# Fitting a nanobody to a charged site on a DUF1805 domain-containing protein

The site on this DUF1805 domain-containing protein poses a mixed chemical problem. Two helical stretches and their connecting loop display lysines, glutamates and an arginine beside a small hydrophobic patch. A binder must accommodate both signs of charge and cover nonpolar surface without burying polar groups that lack partners.

Target sequence: MVVYVSLSIIVVKLIKQEGKKFFGIKVDLGNAPLLIIKGESGYVMCGYLNINVAEKLGDIAAMVRGVKTIDEILDKEIYAVTSKAKELGIREGMKVHEILKLL

Starting nanobody: QVQLQESGGGLVQPGGSLRLSCAASGSLSSLSSVGWYRQAPGKQRELVAAINSKGTTFYADSVKGRFTISRDNAKNTVYLQMNSLKPEDTAVYYCTAYSAVDGQDYWGQGTQVTVSS

Co-folded model of the target and the binder:
């Protein structure tokens, strides 16, 4: 696992899993961080992002909550999903690390 | 429209086995995801296992190594083989499916699994 740090308030972390690359992104907003894991085709979002907007845009997206670090996202249960993510078989209650291969 | 019917629940002793079935009223191949959730008294509903249209399987950590989900597209049925059952597995088990064709989730009525000596 490779960590890229460009600024004190922004962290980008490379996550490699099953031959695929994912980028964990953390932005320190003060009270809570903005957190994303971006894959080639889709992403996992934190509560700062709007799942309904992702749905309207046709994104492959899943949402988690209650996370403060990029690594915490991997063990979190998915709270909400877009319809495009559901087409791939991503469902509420799945762990993020289990569905990364579909992103 | 999809209808789901669970069967195979019952009472079993700790360490025993059960196999749940979920029969779908349409072709399983048209469903992007079929799976099992369970709800115990006083607890929130939780994912147990799921299988997507490509055969990829997903399991809750609490059941990994003990439960196996599989599908038989010819019979339009998804199975949950539950081995090494524990009292903590006691719950109503619900079959669920997502249809990309109509953009909807479907749920069965539930089947009771009770693990008790």
């Amino acid at each position: 696992m490779v960590v890229y740090v460009s600024l004190s308030i922004i962290v980008v972390k490379l996550i490699k899993q099953e031959g695929k690359k994912f980028f964990g992104i953390k932005v320190d907003l003060g009270n809570a961080p903005l957190l994303i894991i971006k894959g080639e085709s889709g992403y996992v979002m934190c509560g700062y992002l709007n799942i309904n907007v992702a749905e309207k845009l046709g994104d492959i997206a899943a949402m988690v909550r209650g996370v403060k670090t990029i690594d915490e996202i991997l063990d979190k249960e998915i709270y909400a999903v877009t319809s495009k993510a559901k087409e791939l078989g991503i469902r509420e209650g799945m762990k993020v690390h289990e569905i990364l291969k579909l992103l | 429209q999809v209808q789901l019917q669970e069967s195979g629940g019952g009472l079993v002793q700790p360490g025993g086995s059960l196999r749940l079935s979920c029969a779908a009223s349409g072709s399983l191949s048209s469903l992007s995801s079929v799976g099992w959730y369970r709800q115990a008294p006083g607890k929130q509903r939780e994912l147990v296992a799921a299988i997507n249209s490509k055969g990829t399987t997903f399991y809750a950590d609490s059941v990994k190594g003990r439960f196996t989900i599989s599908r038989d597209n010819a019979k339009n049925t998804v199975y949950l083989q539950m081995n090494s059952l524990k009292p903590e597995d006691t719950a109503v088990y619900y079959c669920t499916a997502y249809s990309a064709v109509d953009g909807q989730d479907y749920w069965g009525q539930g089947t009771q699994v009770t693990v008790s000596s």

Numbering is sequential along each chain and follows no antibody scheme. All structures and binding outcomes here are computed, and none has been measured.

In the starting model, the binder's CDR3 loop forms salt bridges from D105 to target K86 and R91. In CDR2, F58 lies against target M94, E98, I99 and L102, while S32 in CDR1 hydrogen-bonds to the backbone of target K86. The binder's framework also takes part, through Y37, L47, D61 and K64. Each variant is built from the best design so far and compared with it.

## 1. T56D, T96I, Y98F

Binder T56 grazes target K101, T96 hydrogen-bonds to target R91, and Y98 rests on target K86. The predicted outcome of replacing all three is a gain over the starting design.

F98 now spreads across target S83, K86 and E87, I96 lies against target R91, and D56 makes only light contact. Binder S33 adds a backbone hydrogen bond to target R91. Broader nonpolar packing may help, though no substitution can be credited alone. All three carry forward.

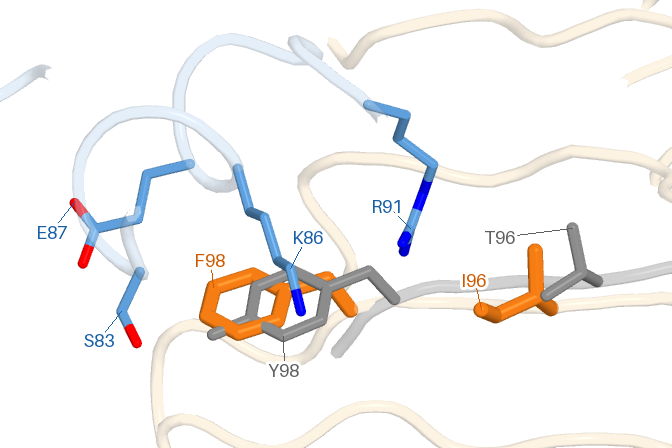
Y98F and T96I, with old side chains in gray and new ones in orange, beside target S83, K86, E87 and R91 in blue. Each close-up shows one of several predicted models, with close polar atoms joined by dashes; a bond that most other predictions lack is treated as absent in the text.

## 2. A50S, F98I, D105K

Binder A50 just reaches target M94, F98 covers the target helix bearing K86, and D105 pairs with target K86 and R91. With these substitutions, the nanobody is expected to bind far worse.

No reliable arrangement of the complex emerges. A likely cause is repulsion, since the new lysine would face two positive side chains. The design from variant 1 stays.

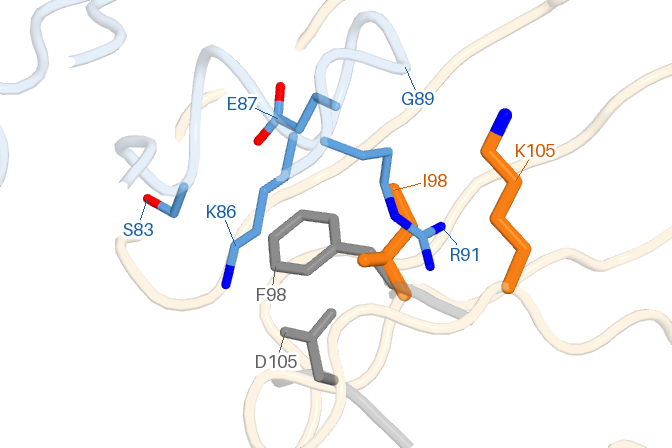
F98I and D105K near target S83, K86, E87 and R91.

## 3. F58Y, I96T, D105E

Binder F58 sits on target M94, E98 and I99, I96 leans on target R91, and D105 bridges target K86 and R91. Predicted binding deteriorates versus the best design so far, and the variant is dropped.

Y58 gains a hydrogen bond to the backbone of target K95 but leaves target I99, and T96 hardly reaches target R91. E105 keeps both salt bridges, so reduced packing may account for the loss.

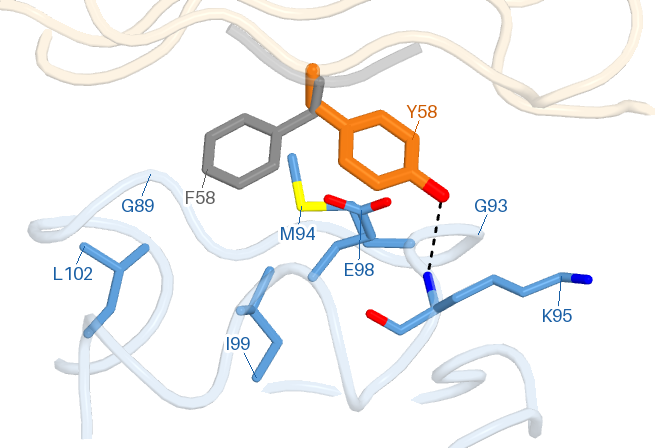
F58Y among target M94, K95, E98, I99 and L102.

## 4. S33L, F98Y

Binder S33 hydrogen-bonds to target R91, and F98 contacts target S83, K86 and E87. Modelled engagement of the target wanes, so neither substitution is kept.

L33 trades hydrogen bonding for packing against target G89, R91 and M94, while Y98 loses target S83. Binder N52, F58 and I96 also lose contacts, suggesting that the added bulk disturbs the wider fit.

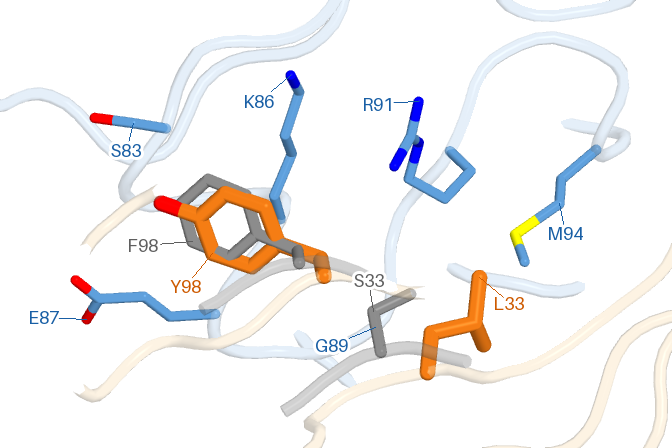
F98Y and S33L beside target K86, E87, G89, R91 and M94.

## 5. F98A, D105M

Binder F98 and D105 both touch target K86, and D105 also pairs with target R91. Against the best design so far, the computed outcome is a large loss.

The model cannot place this binder with confidence. Removing a ring and a negative charge together may leave CDR3 too little to hold on with, but their effects cannot be separated here.

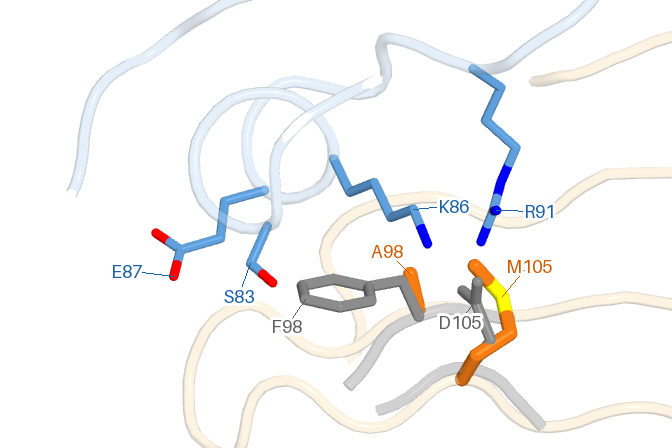
F98A and D105M laid onto the earlier design's pose, near target S83, K86, E87 and R91.

## 6. F98I, A100L

Binder F98 and A100 both rest against target E87, with the ring extending to target S83 and K86. If both become branched aliphatic residues, the nanobody is predicted to bind far worse.

There is no dependable structure to inspect. Isoleucine may fit poorly where a flat ring lay, or leucine may crowd the target's glutamate.

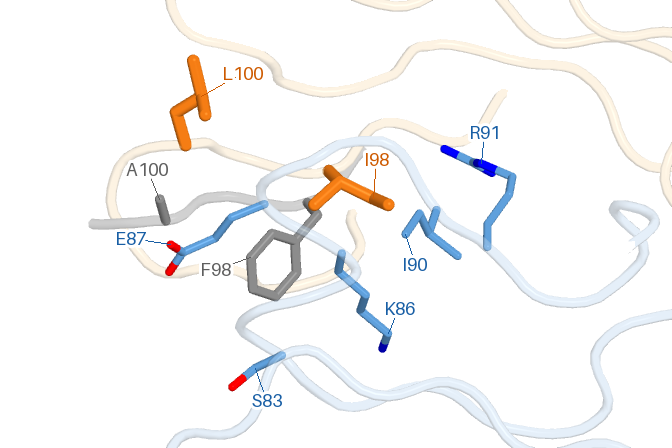
F98I and A100L near target S83, K86, E87 and R91.

## 7. S33Y, F98N

Binder S33 supplies hydrogen bonding to target R91, while F98 lies along the neighboring target helix. Computed binding deteriorates sharply.

The binder's position becomes uncertain. As with leucine at position 33, tyrosine may be too large for the space beside the arginine, although position 98 changes in both variants.

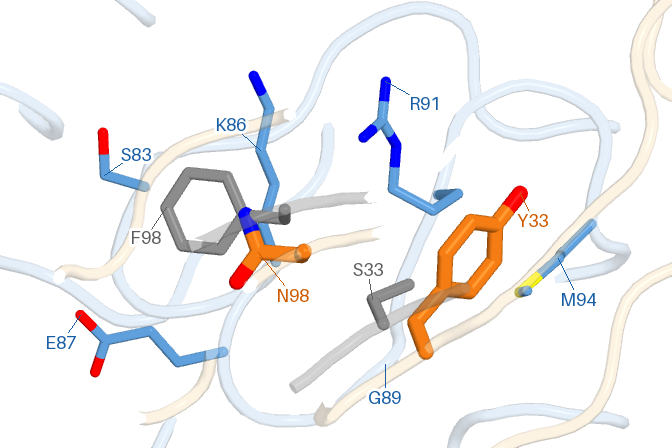
S33Y and F98N near target K86, E87, G89, R91 and M94.

## 8. F98S, D105E

Binder F98 covers target S83, K86 and E87, and D105 pairs with target K86 and R91. Predicted engagement wanes greatly.

S98 hydrogen-bonds to target R91 and E105 keeps a salt bridge to it, but neither holds target K86. Binder K64 also loses its salt bridge to target E98. Releasing these contacts plausibly contributes, and variant 1 remains the best design so far.

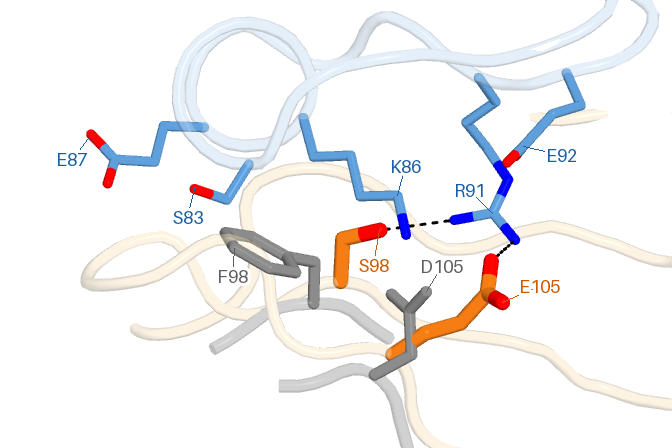
F98S and D105E beside target S83, K86, E87, R91 and E92.

## 9. S33T, F58Y, D105W

Binder S33 and D105 both engage target R91, D105 also holds target K86, and F58 covers the patch around target M94. The modelled outcome is a large loss.

No trustworthy complex results. Tryptophan brings bulk and cannot form the aspartate's salt bridges, making it the likeliest cause, though the other substitutions may share the blame.

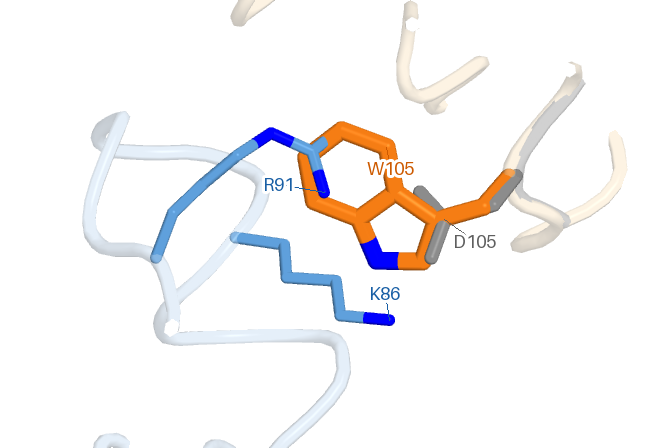
D105W laid onto the earlier design's pose, beside target K86 and R91.

## 10. S32L, Y59F, D105S

Binder S32 hydrogen-bonds to the backbone of target K86, Y59 brushes target E98, and D105 bridges target K86 and R91. With these substitutions, the nanobody is expected to bind far worse.

The prediction settles on no clear binding geometry. Leucine has no hydroxyl and serine has no charge, so the binder probably loses its hold on both the backbone and the side chain of target K86.

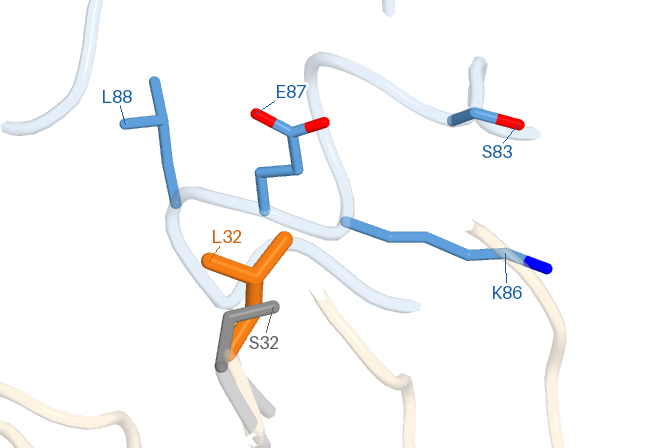
S32L laid onto the earlier design's pose, near target S83, K86, E87 and L88.

## 11. A50I, F58Q

Binder A50 lies at the edge of target M94, which F58 covers along with target E98 and I99. Predicted binding deteriorates severely, leaving the best design so far unchanged.

The new contacts cannot be read reliably. Polar glutamine is probably a poor cover for the hydrophobic patch, and isoleucine may crowd it.

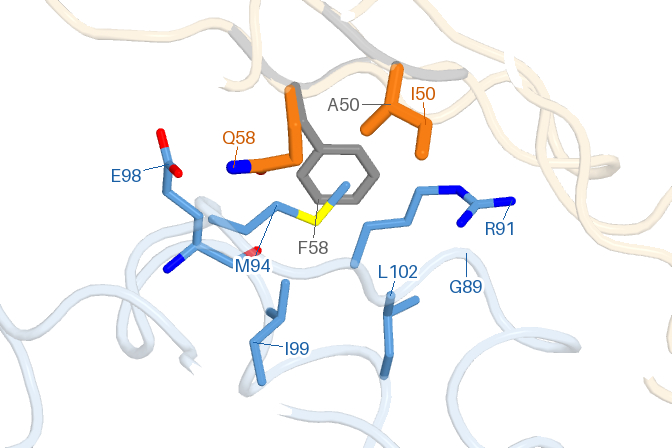
F58Q and A50I laid onto the earlier design's pose, near target M94, E98, I99 and L102.

## 12. F58Y, I96T, F98A

Binder F58 lies on target M94, E98 and I99, I96 on target R91, and F98 on target S83, K86 and E87. Modelled engagement intensifies, and all three substitutions carry forward.

Y58 keeps the old ring's contacts, T96 recovers its hydrogen bond to target R91, and A98 nestles against that arginine. Binder Y37 adds packing with target E92, although S33, N52 and K64 give up polar contacts.

Variant 3 also has Y58 and T96, but with F98 and E105, while variant 5 has A98 without an acid at 105. Alanine may therefore allow a better fit around target R91 as long as the salt bridges survive. A substitution's value seems to depend on its neighbors.

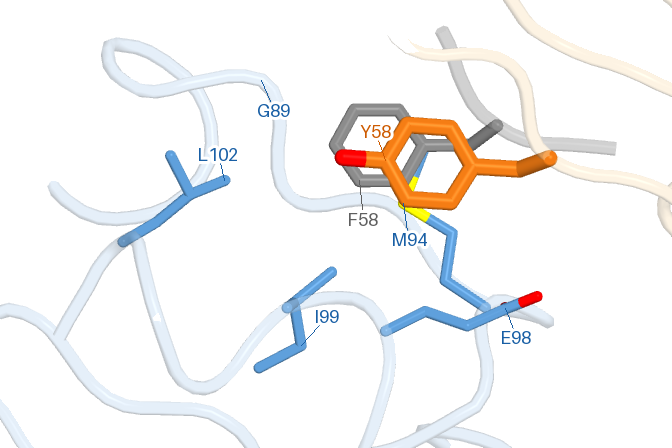
F58Y beside target M94, E98, I99 and L102.

## 13. V34I, D105E

Binder V34 has no consistent target contact, while D105 pairs with target K86 and R91. Compared with variant 12, the predicted outcome is a gain, and both substitutions are kept.

E105 retains both salt bridges and adds packing against target R91, which binder A98 relinquishes. Glutamate's extra methylene may suit this setting better than those of variants 3 and 8, where position 98 differs. I34 still makes no steady contact, but an indirect contribution is possible.

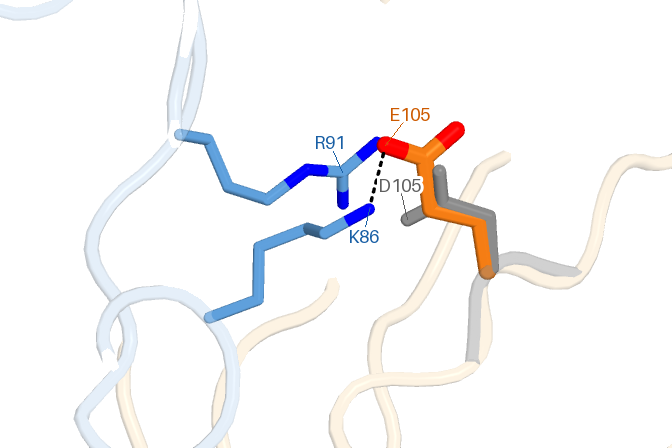
D105E beside target K86 and R91.

## 14. S32A, S99T, G103I

Binder S32 hydrogen-bonds to the backbone of target K86, while S99 and G103 skim the same helix. If these substitutions are made, the nanobody is predicted to bind far worse.

No convincing placement is found. Alanine removes the hydroxyl at 32, and replacing glycine with isoleucine may restrict the shape of CDR3.

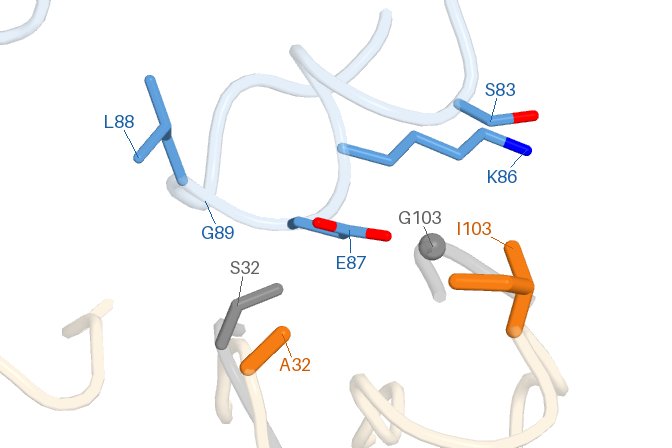
S32A and G103I near target S83, K86, E87 and L88.

## 15. A98L, S99D

Binder A98 lightly touches target K86 and R91, and S99 grazes target K86 and E87. Computed binding deteriorates sharply versus the best design so far.

The modelled complex is too uncertain to show why. Leucine may crowd the nearby salt bridges, and aspartate may be repelled by target E87.

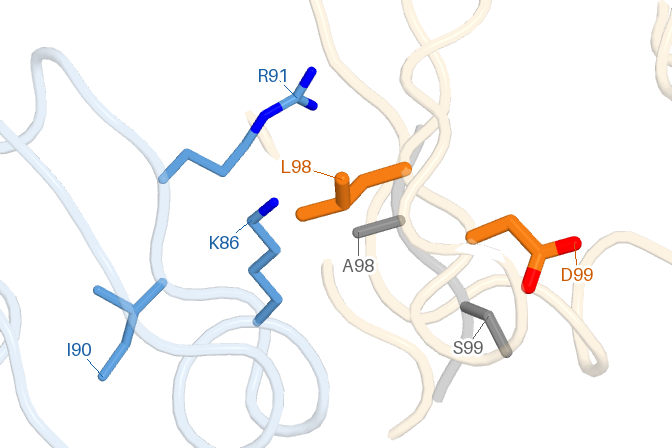
A98L and S99D near target K86, I90 and R91.

## 16. S32G, S99D, A100V

Binder S32 holds the backbone of target K86 and rests against target E87, which S99 and A100 only brush. Predicted engagement wanes greatly.

Again the binder has no well-defined position. Losing the serine hydroxyl and placing an acid near the target's glutamate are both plausible causes, echoing variants 14 and 15.

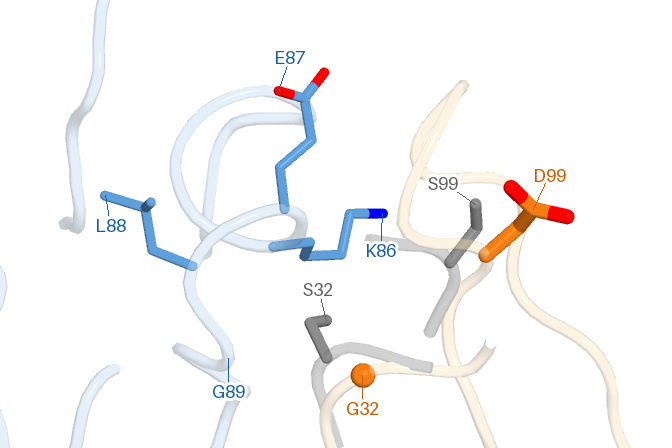
S32G and S99D laid onto the earlier design's pose, near target K86, E87, L88 and G89.

## 17. S32N, A50M, S99T

Binder S32 bonds to the backbone of target K86, A50 just reaches target M94, and S99 skims target K86 and E87. The computed outcome is a large loss.

N32 bonds to the backbone of target E87 instead, M50 presses against target R91 and M94, and T99 remains peripheral. Binder S33 loses target G89, and Y58 loses target I99. The larger side chains may win their contacts at the expense of the surrounding fit.

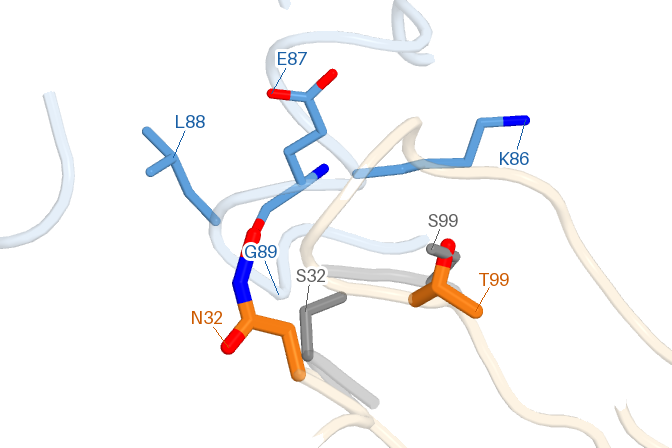
S32N and S99T beside target K86, E87, L88 and G89.

## 18. A98W, V101S, D102E

Binder A98 grazes target K86 and R91, while V101 and D102 lie at the fringe near target E87. With these substitutions, the nanobody is expected to bind far worse.

W98 lies against target S83 and K86, S101 and E102 make no lasting contact, and the binder shifts. Its S33 and N52 regain hydrogen bonds, but S32 loses its own, and S33 and Y37 lose packing. The large indole may force this rearrangement.

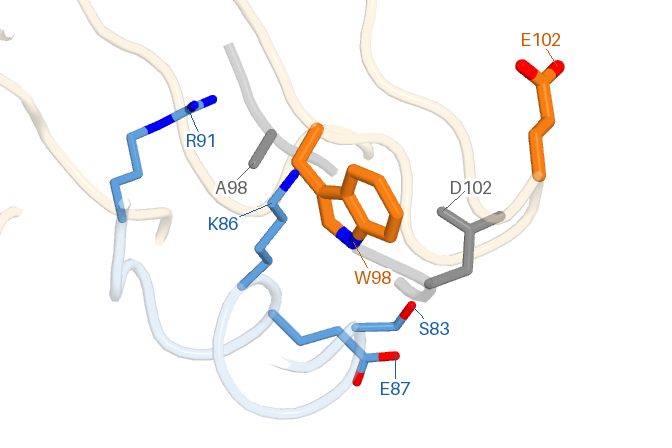
A98W and D102E near target S83, K86, E87 and R91.

## 19. I34V, D56I, Q104R

In the best design so far, binder D56 forms a salt bridge with target K101, while I34 and Q104 have no steady target contact. Predicted binding deteriorates severely.

No reliable complex emerges. Isoleucine cannot keep the salt bridge, and arginine adds positive charge next to binder E105. Either could matter, as could the reversal at 34.

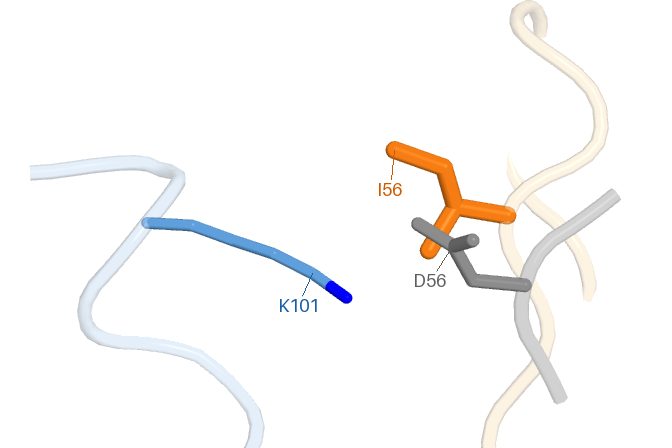
D56I near target K101.

## The resulting design

Variant 13 is the best overall and is predicted to bind far better than the start, with a confidently modelled interface.

Final nanobody: QVQLQESGGGLVQPGGSLRLSCAASGSLSSLSSIGWYRQAPGKQRELVAAINSKGDTYYADSVKGRFTISRDNAKNTVYLQMNSLKPEDTAVYYCTAASAVDGQEYWGQGTQVTVSS

It carries V34I, T56D, F58Y, Y98A and D105E, with position 96 back at its original threonine.

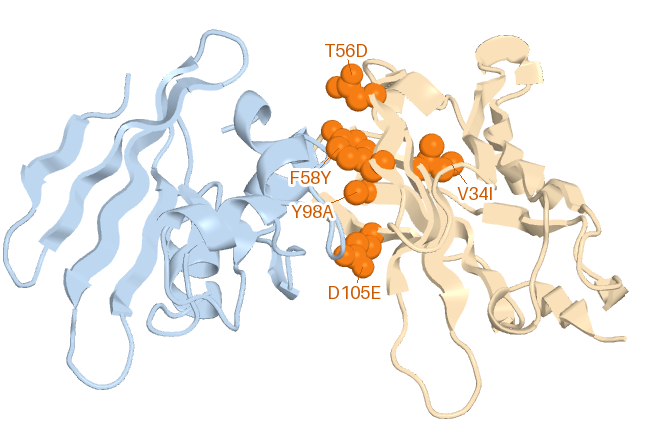
The final complex, with the target in pale blue, the binder in pale orange and side chains that differ from the start as orange spheres.

## What this target wants from a binder

The predictions favor an acid at binder position 105 that reaches both target K86 and R91. The best combination is glutamate there, threonine at 96 to hydrogen-bond to the arginine, and a small alanine at 98. Binder D56 and D61 supply further acids for target K101 and K95.

They also favor an aromatic ring at binder position 58 over target M94, E98 and I99, a serine at 32 for the backbone of target K86, and small residues at 33 and 50. Framework Y37 and L47 cover the target loop from E92 to M94, although neither is varied.

The changes to avoid, on these predictions, are removing the acids at binder positions 56 and 105, replacing S32, stripping the ring from 58, and adding bulk at 33, 50 or 100 or an acid at 99. Because every variant combines substitutions, these preferences are inferences and may shift when neighboring residues change.